Mutations in a nanobody designed against a bacterial ArsR family transcriptional regulator

Target sequence: MVNSQKRVTAVFAALADPTRRRIVERLTRHGETPVTALAEPFHVSLPAISRHLRVLERARLIQRKRDGRVHRIRARRDGLQDAQKWMAQCAAIWDSNFDALDELLKTQQRKEKRR

Starting nanobody, numbered sequentially along the chain: QVQLQESGGGLVQAGGSLRLSCAASGRTDSIEFMGWFRQAPGKEREFVAAISARYGLSYDADSVKGRFAISRDNAKNTVYLQMNSLKPEDTAVYYCAAALEMDDLEDLVEWDYWGQGTQVTVSS

The two are predicted to dock like this:
């Protein structure tokens, strides 16, 4: 609980960038991937791709694993779960407010239609 | 502070090979990039190669592409420059460099720390 807001912020900041979203999507589709193969389609500078990967890693959206001379990247669910939890909490509040209004409207309609 | 120490320079015949090493010491946990530059007599210091410290992604200057390879030791803050098919034009002082962050690998001012250099001489 203590750092949950910081983790959620990191996830949304990470996913605000289209290139970072594409990186996560490719990992989800293709599974664990060597860093060189992951980076190749994006045609960005070495500093740019390194920044993207570091931001995703800090957001717990990817995980780096070293296998001998090869660095591999895989998707990590922890960050997505943090964001999903926050969004679900917001949606529950909105749904509660909508359900209260809906019940009020349905109650007024039922007064005339109850049998 | 970070200190960089190069080694492995020397005299080699054209077509030969050398492997340069650069060991980083001090407060190395913030290093994002390490790289190699070179300076021939009467010329400006020029970029040779760089590697991402965490991800191992590398980039080589066009002039050395296919002949030189930068690599990083698994457990150490040490990078290597494997130099193959050496030419007399490769004769220069080779400098190791490290950066905490940067946008342009070839921009000298973005590199925060530098070694003292090691001489590589390629005879024809």
């Amino acid at each position: 609980m203590v750092n949950s807001q910081k983790r959620v912020t990191a996830v949304f900041a990470a996913l605000a960038d289209p290139t970072r979203r594409r990186i996560v999507e490719r990992l989800t589709r293709h599974g664990e991937t060597p860093v060189t193969a992951l980076a190749e389609p994006f045609h960005v500078s070495l500093p740019a791709i390194s920044r993207h990967l570091r931001v995703l890693e800090r957001a717990r959206l990817i995980q780096r694993k070293r296998d001998g001379r090869v660095h591999r990247i895989r998707a990590r669910r922890d960050g997505l779960q943090d964001a999903q939890k926050w969004m679900a909490q917001c949606a529950a509040i909105w749904d509660s407010n909508f359900d209260a209004l809906d019940e009020l409207l349905k109650t007024q309609q039922r007064k005339e239609k109850r049998r | 502070q970070v200190q960089l120490q190069e080694s492995g320079g020397g005299l080699v015949q054209a077509g030969g090979s050398l492997r340069l090493s650069c060991a980083a010491s001090g407060r190395t946990d913030s290093i994002e990039f390490m790289g190699w530059f070179r300076q021939a007599p009467g010329k400006e210091r020029e970029f040779v190669a760089a590697i991402s410290a965490r991800y191992g992604l590398s980039y080589d200057a066009d002039s050395v592409k296919g002949r030189f390879a930068i690599s990083r030791d698994n457990a150490k803050n040490t990078v290597y420059l494997q130099m193959n098919s050496l030419k007399p034009e490769d004769t220069a002082v080779y400098y190791c460099a490290a950066a905490l962050e940067m946008d342009d690998l070839e921009d000298l001012v973005e590199w925060d720390y530098w070694g003292q250099g090691t001489q590589v001489t390629v005879s024809s």

All structures here are computed, and every statement about binding is a prediction from a modeled interface, not a measurement.

The first candidate is E32L+L57I. Binder E32, in CDR1, forms a salt bridge with target R54, while L57, in CDR2, rests against target V35, T36, A39 and L46. The pair is predicted to impair binding severely, and no reliable complex emerges. Leucine cannot replace the charge, and isoleucine's branch near the backbone may fit the nonpolar patch poorly. The starting design remains the current lead.

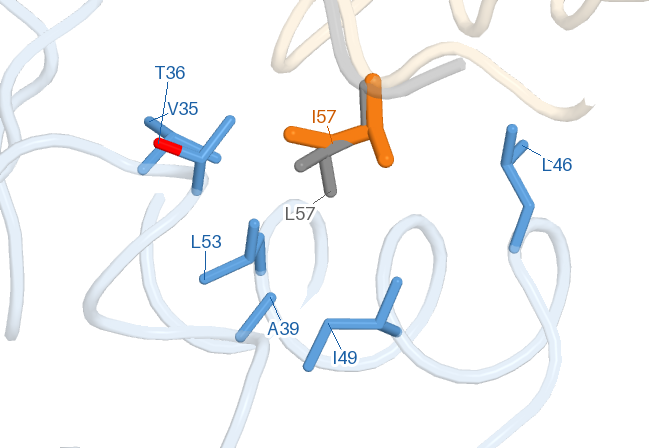
L57I overlaid on the earlier pose, with the old side chain gray, the new one orange, and target residues including V35, T36, A39 and L46 blue. The close-ups each come from a single predicted structure, whose polar contacts are dashed; some don't hold up in repeat predictions, and the text doesn't count them.

A53V+Y55W alters CDR2. Binder A53 has no steady contact, whereas Y55 touches target S50, L53, R54, R64 and I73 and hydrogen-bonds to E57 and the backbone of L53 and R54. Relative to the current lead, the modeled association strengthens, and both mutations are kept. W55 gives up those hydrogen bonds and the R54 contact, but bonds to the target's S50 backbone and reaches V35 and I62. Binder Y59 also meets target L46. Since V53 makes no steady contact, the larger ring is the likelier cause, though it is not tested alone.

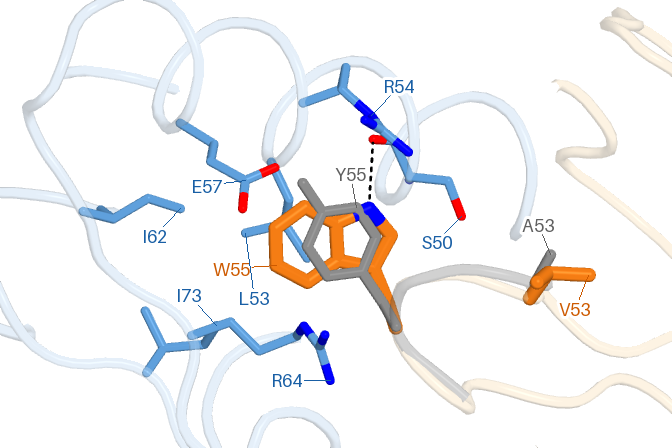
Y55W and A53V with target S50, L53, E57, I62, R64 and I73.

In F33L+A50V+L57F, binder F33 starts against target L46, P47 and S50, A50 grazes L46, and L57 fills a patch that now includes target I49. This variant loses much of its predicted affinity and has no dependable pose. All the replacements are nonpolar, so shape probably matters here as well as hydrophobicity.

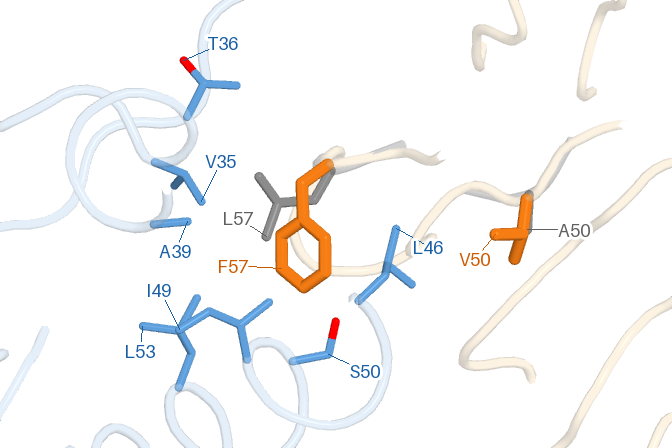
L57F and A50V overlaid on the earlier pose, near target V35, T36, A39 and L46.

S58T+M102L+V109G changes binder S58, which brushes target L46, and two CDR3 residues. M102 lies on target P47 and hydrogen-bonds through its backbone to R51, while V109 has no steady contact. Incorporating these mutations is expected to boost affinity, and the candidate becomes the current lead. The contacts stay the same and do not explain the gain.

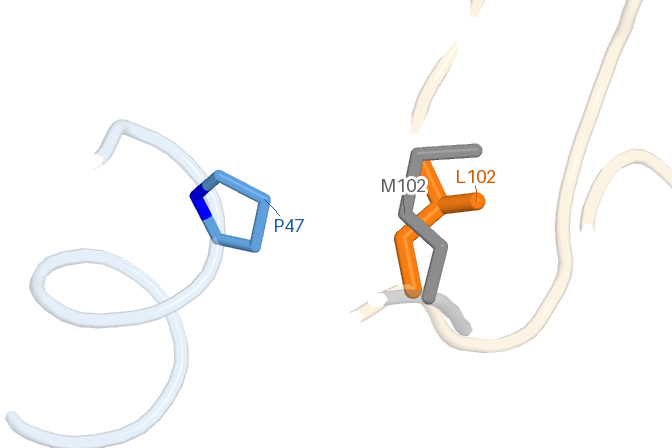
M102L beside target P47.

R54E+W55Y replaces the tryptophan and its neighbor. Binder R54 pairs with target E57, touches R64 and bonds through its backbone to H71, although it sits near the like charges of target R54 and R64. The model suggests that binding weakens greatly. Binder E54 pairs with target R54 but now faces the negative E57, and Y55 regains its hydrogen bonds while missing target V35, I62 and I73. Charge reversal apparently trades one repulsion for another, and the smaller ring covers less nonpolar surface.

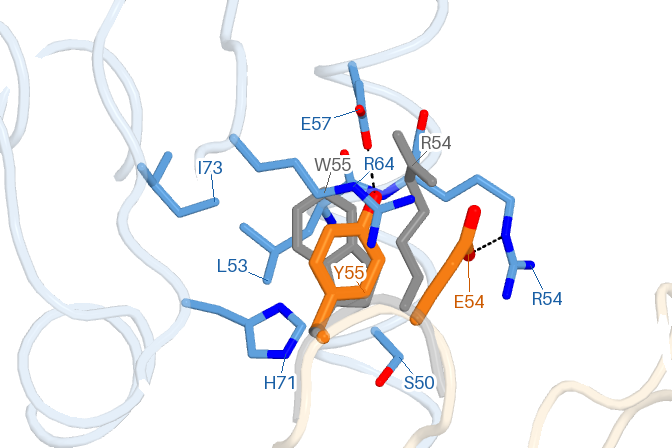
W55Y and R54E with target S50, L53, R54, E57 and R64.

F33Y+L57H revisits the binder's ring over target L46 and P47 and its leucine by V35 and A39. Carrying both, the nanobody is predicted to bind far worse than the current lead, with no trustworthy placement. Each adds polar atoms against largely nonpolar surface, where shedding water may go unrewarded.

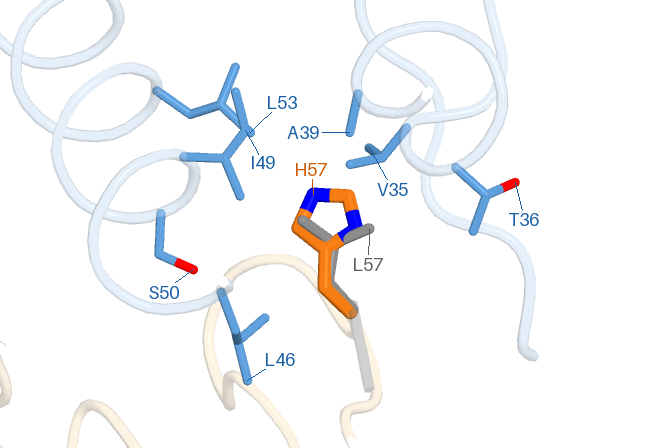
L57H overlaid on the earlier pose, near target V35, T36, A39 and L46.

R54S+W55T substitutes small polar residues for the arginine paired with target E57 and the tryptophan against L53, I62 and I73. This is predicted to impair binding heavily. The pose is uncertain, but neither side chain seems long enough to replace the salt bridge or the ring's broad contact.

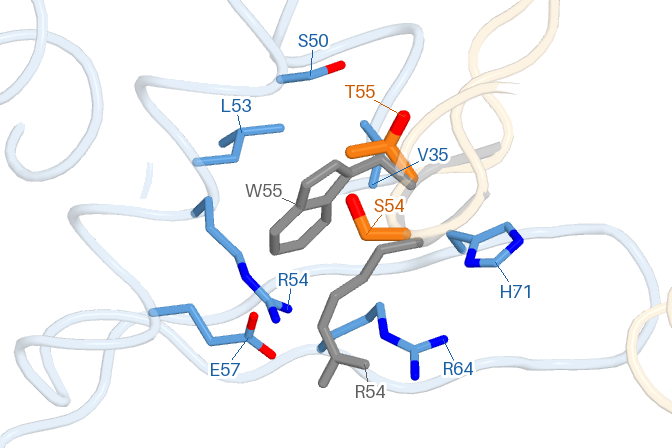
W55T and R54S overlaid on the earlier pose, near target L53, R54, E57 and R64.

R54W+W55F puts aromatics at the same positions, which adjoin target E57 and R64. Relative to the current lead, the computed association is much weaker. Binder W54 lies along target R54, E57 and R64 and hydrogen-bonds to E57, but forms no salt bridge. F55 lacks the bond to target S50 and misses V35 and I62, while binder L57 loses target A39 and I49. Aromatic bulk alone seems insufficient to seat the loop.

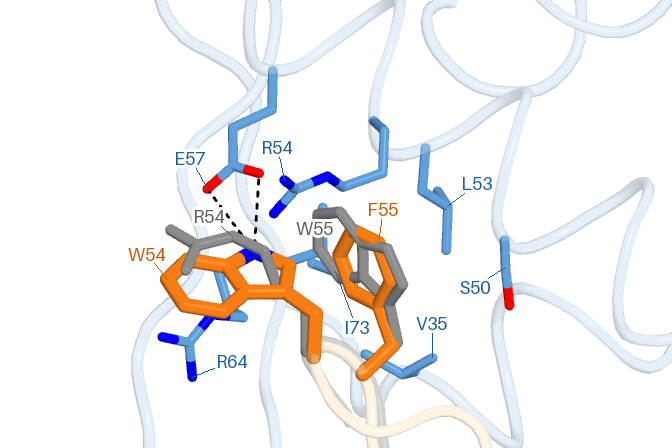
W55F and R54W with target L53, R54, E57, R64 and I73.

S52K+L105K changes binder S52, which hydrogen-bonds to target S50, and L105, which leans on L46 and P47 from CDR3. The variant loses predicted affinity by a wide margin and cannot be placed reliably. Long, charged lysines are plausibly ill suited to a nonpolar patch flanked by the target's own arginines.

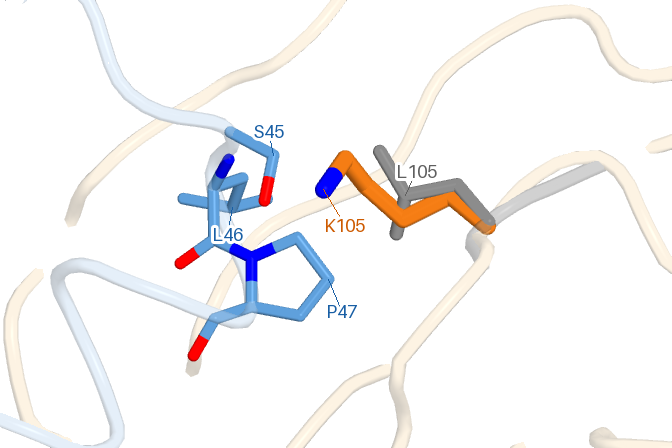
L105K overlaid on the earlier pose, near target S45, L46 and P47.

R54S+W55K again replaces the binder's partner for target E57 and its ring against L53 and I73. Incorporating the pair is expected to reduce affinity sharply, and the binding mode is unresolved. Lysine restores a positive charge to the loop, but presumably cannot mimic a flat ring and may be repelled by target R54 and R64.

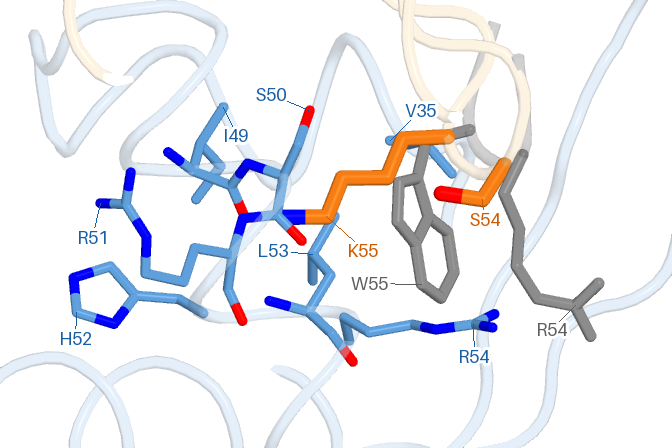
W55K and R54S overlaid on the earlier pose, near target S50, R51, L53 and R54.

T58I+L102R+D103E involves binder T58 at the fringe of target L46, L102 on P47, and D103, which forms a salt bridge with target R51. The model suggests much weaker binding and settles on no credible arrangement. Glutamate preserves the charge, so an arginine introduced near target R51 is a natural suspect, although the effects cannot be separated.

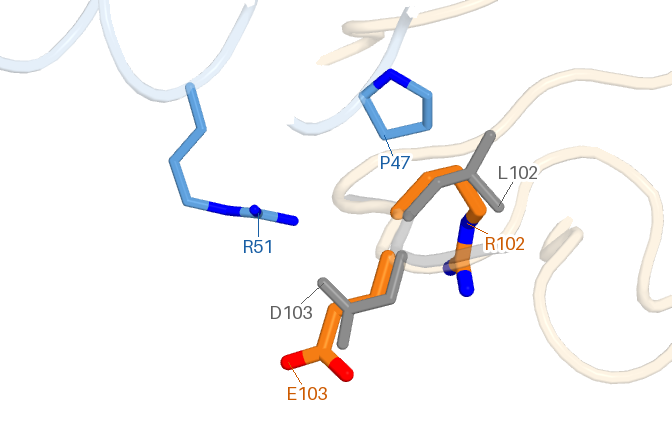
D103E and L102R overlaid on the earlier pose, near target P47 and R51.

E32Y+A50S+Y59K alters the binder's glutamate paired with target R54, along with A50 and Y59, which both border target L46. So modified, the nanobody is predicted to bind far worse than the current lead, and its position is unclear. As with E32L, the acid is lost, and the other mutations may leave L46 in overly polar surroundings.

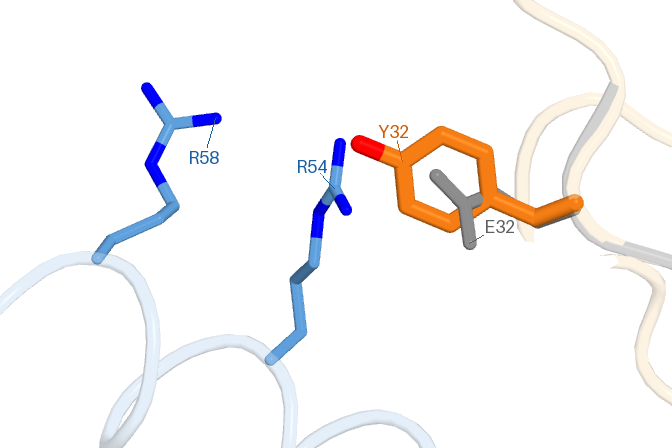
E32Y overlaid on the earlier pose, near target R54 and R58.

F33L+G56R changes the binder's ring on target L46, P47 and S50 and a glycine that skims H71. It is predicted to impair binding severely, without a well-defined complex. Leucine offers less surface, while arginine could crowd the interface or strain a turn that needs glycine.

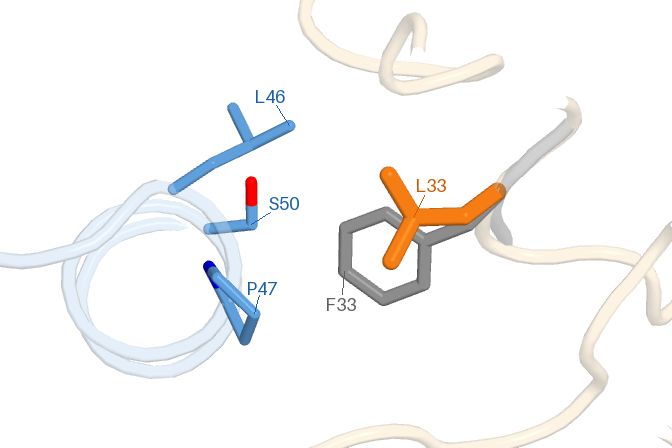
F33L overlaid on the earlier pose, near target L46, P47 and S50.

F33L+L57F+L102I reshapes binder F33 and L57, both touching target L46, and L102 on P47. Against the current lead, the modeled association weakens greatly, and no convincing pose is found. F33L and L57F have also fared poorly in other combinations, which suggests a close steric fit without isolating either.

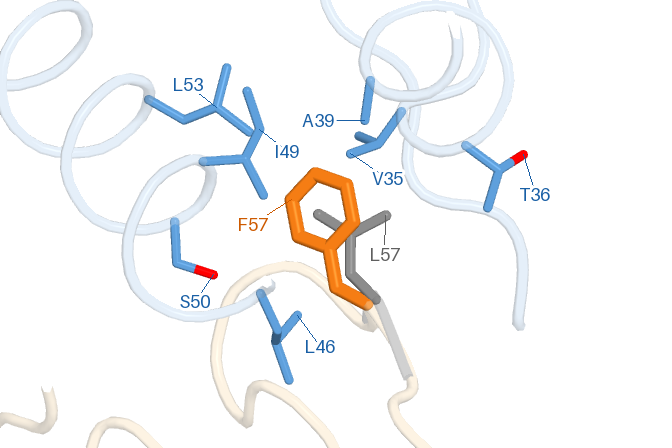
L57F overlaid on the earlier pose, near target V35, T36, A39, L46 and I49.

S52A+E106H removes the binder's hydroxyl bonded to target S50 and a CDR3 glutamate with no steady contact. This variant gains predicted affinity and becomes the current lead. A52 now touches target L46, and binder W55 picks up target R54, while H106 has no lasting contact. A small nonpolar group may suit this spot better than serine or lysine, though H106 could contribute indirectly.

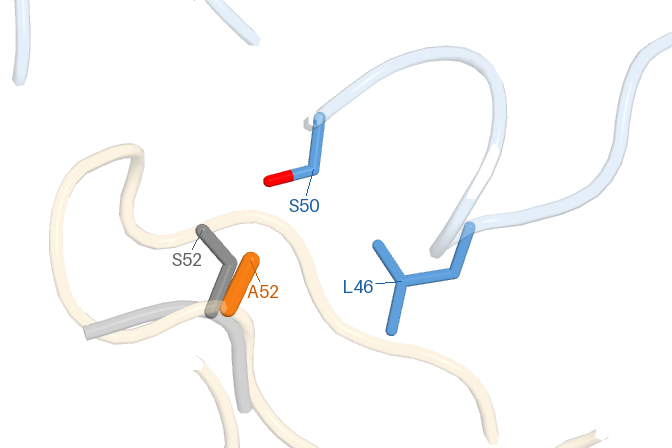
S52A with target L46 and S50.

L57G+L102F+D103Y changes the binder's leucine against target V35, A39 and I49, its leucine on P47, and its aspartate paired with R51. Incorporating these is expected to reduce affinity steeply, and the modeled complex is unreliable. Glycine probably leaves a cavity, and tyrosine cannot sustain the salt bridge.

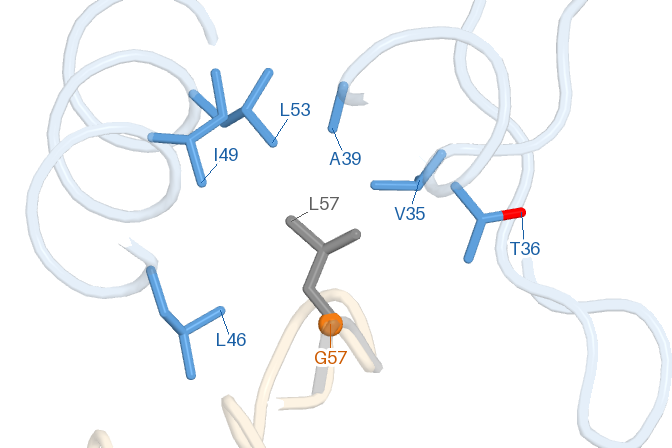
L57G overlaid on the earlier pose, near target V35, T36, A39, L46 and I49.

The best design carries S52A+A53V+Y55W+S58T+M102L+E106H+V109G. It is predicted to bind far better than the starting nanobody, with moderate confidence in its interface.

Final sequence: QVQLQESGGGLVQAGGSLRLSCAASGRTDSIEFMGWFRQAPGKEREFVAAIAVRWGLTYDADSVKGRFAISRDNAKNTVYLQMNSLKPEDTAVYYCAAALELDDLHDLGEWDYWGQGTQVTVSS

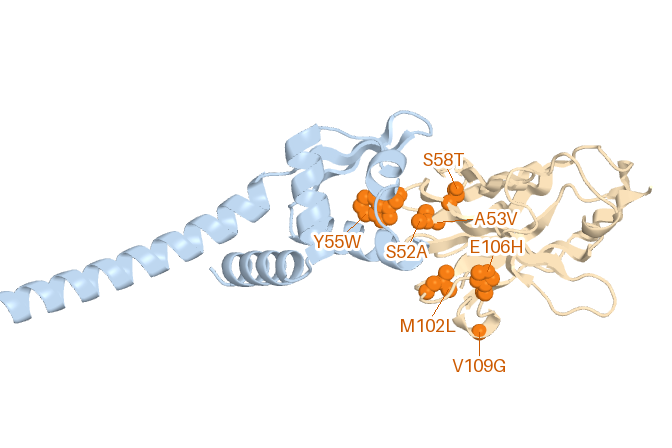
The final complex, with the target pale blue, the binder pale orange and side chains that differ from the start as orange spheres.

The predictions favor close-fitting nonpolar side chains around target L46 and P47, supplied by binder F33, A52, Y59, L102 and L105, with L57 extending to target V35, A39 and I49. They favor tryptophan at binder position 55, covering target L53, I62 and I73 and bonding to the S50 backbone. Charged partners complete the interface: binder E32 for target R54, binder D103 for target R51, and binder R54 for target E57. Because mutations were only tested in groups, these preferences are inferences. The changes to avoid appear to be breaking those salt bridges, shrinking W55, replacing F33 or L57, and bringing positive charge to the L46 and P47 patch.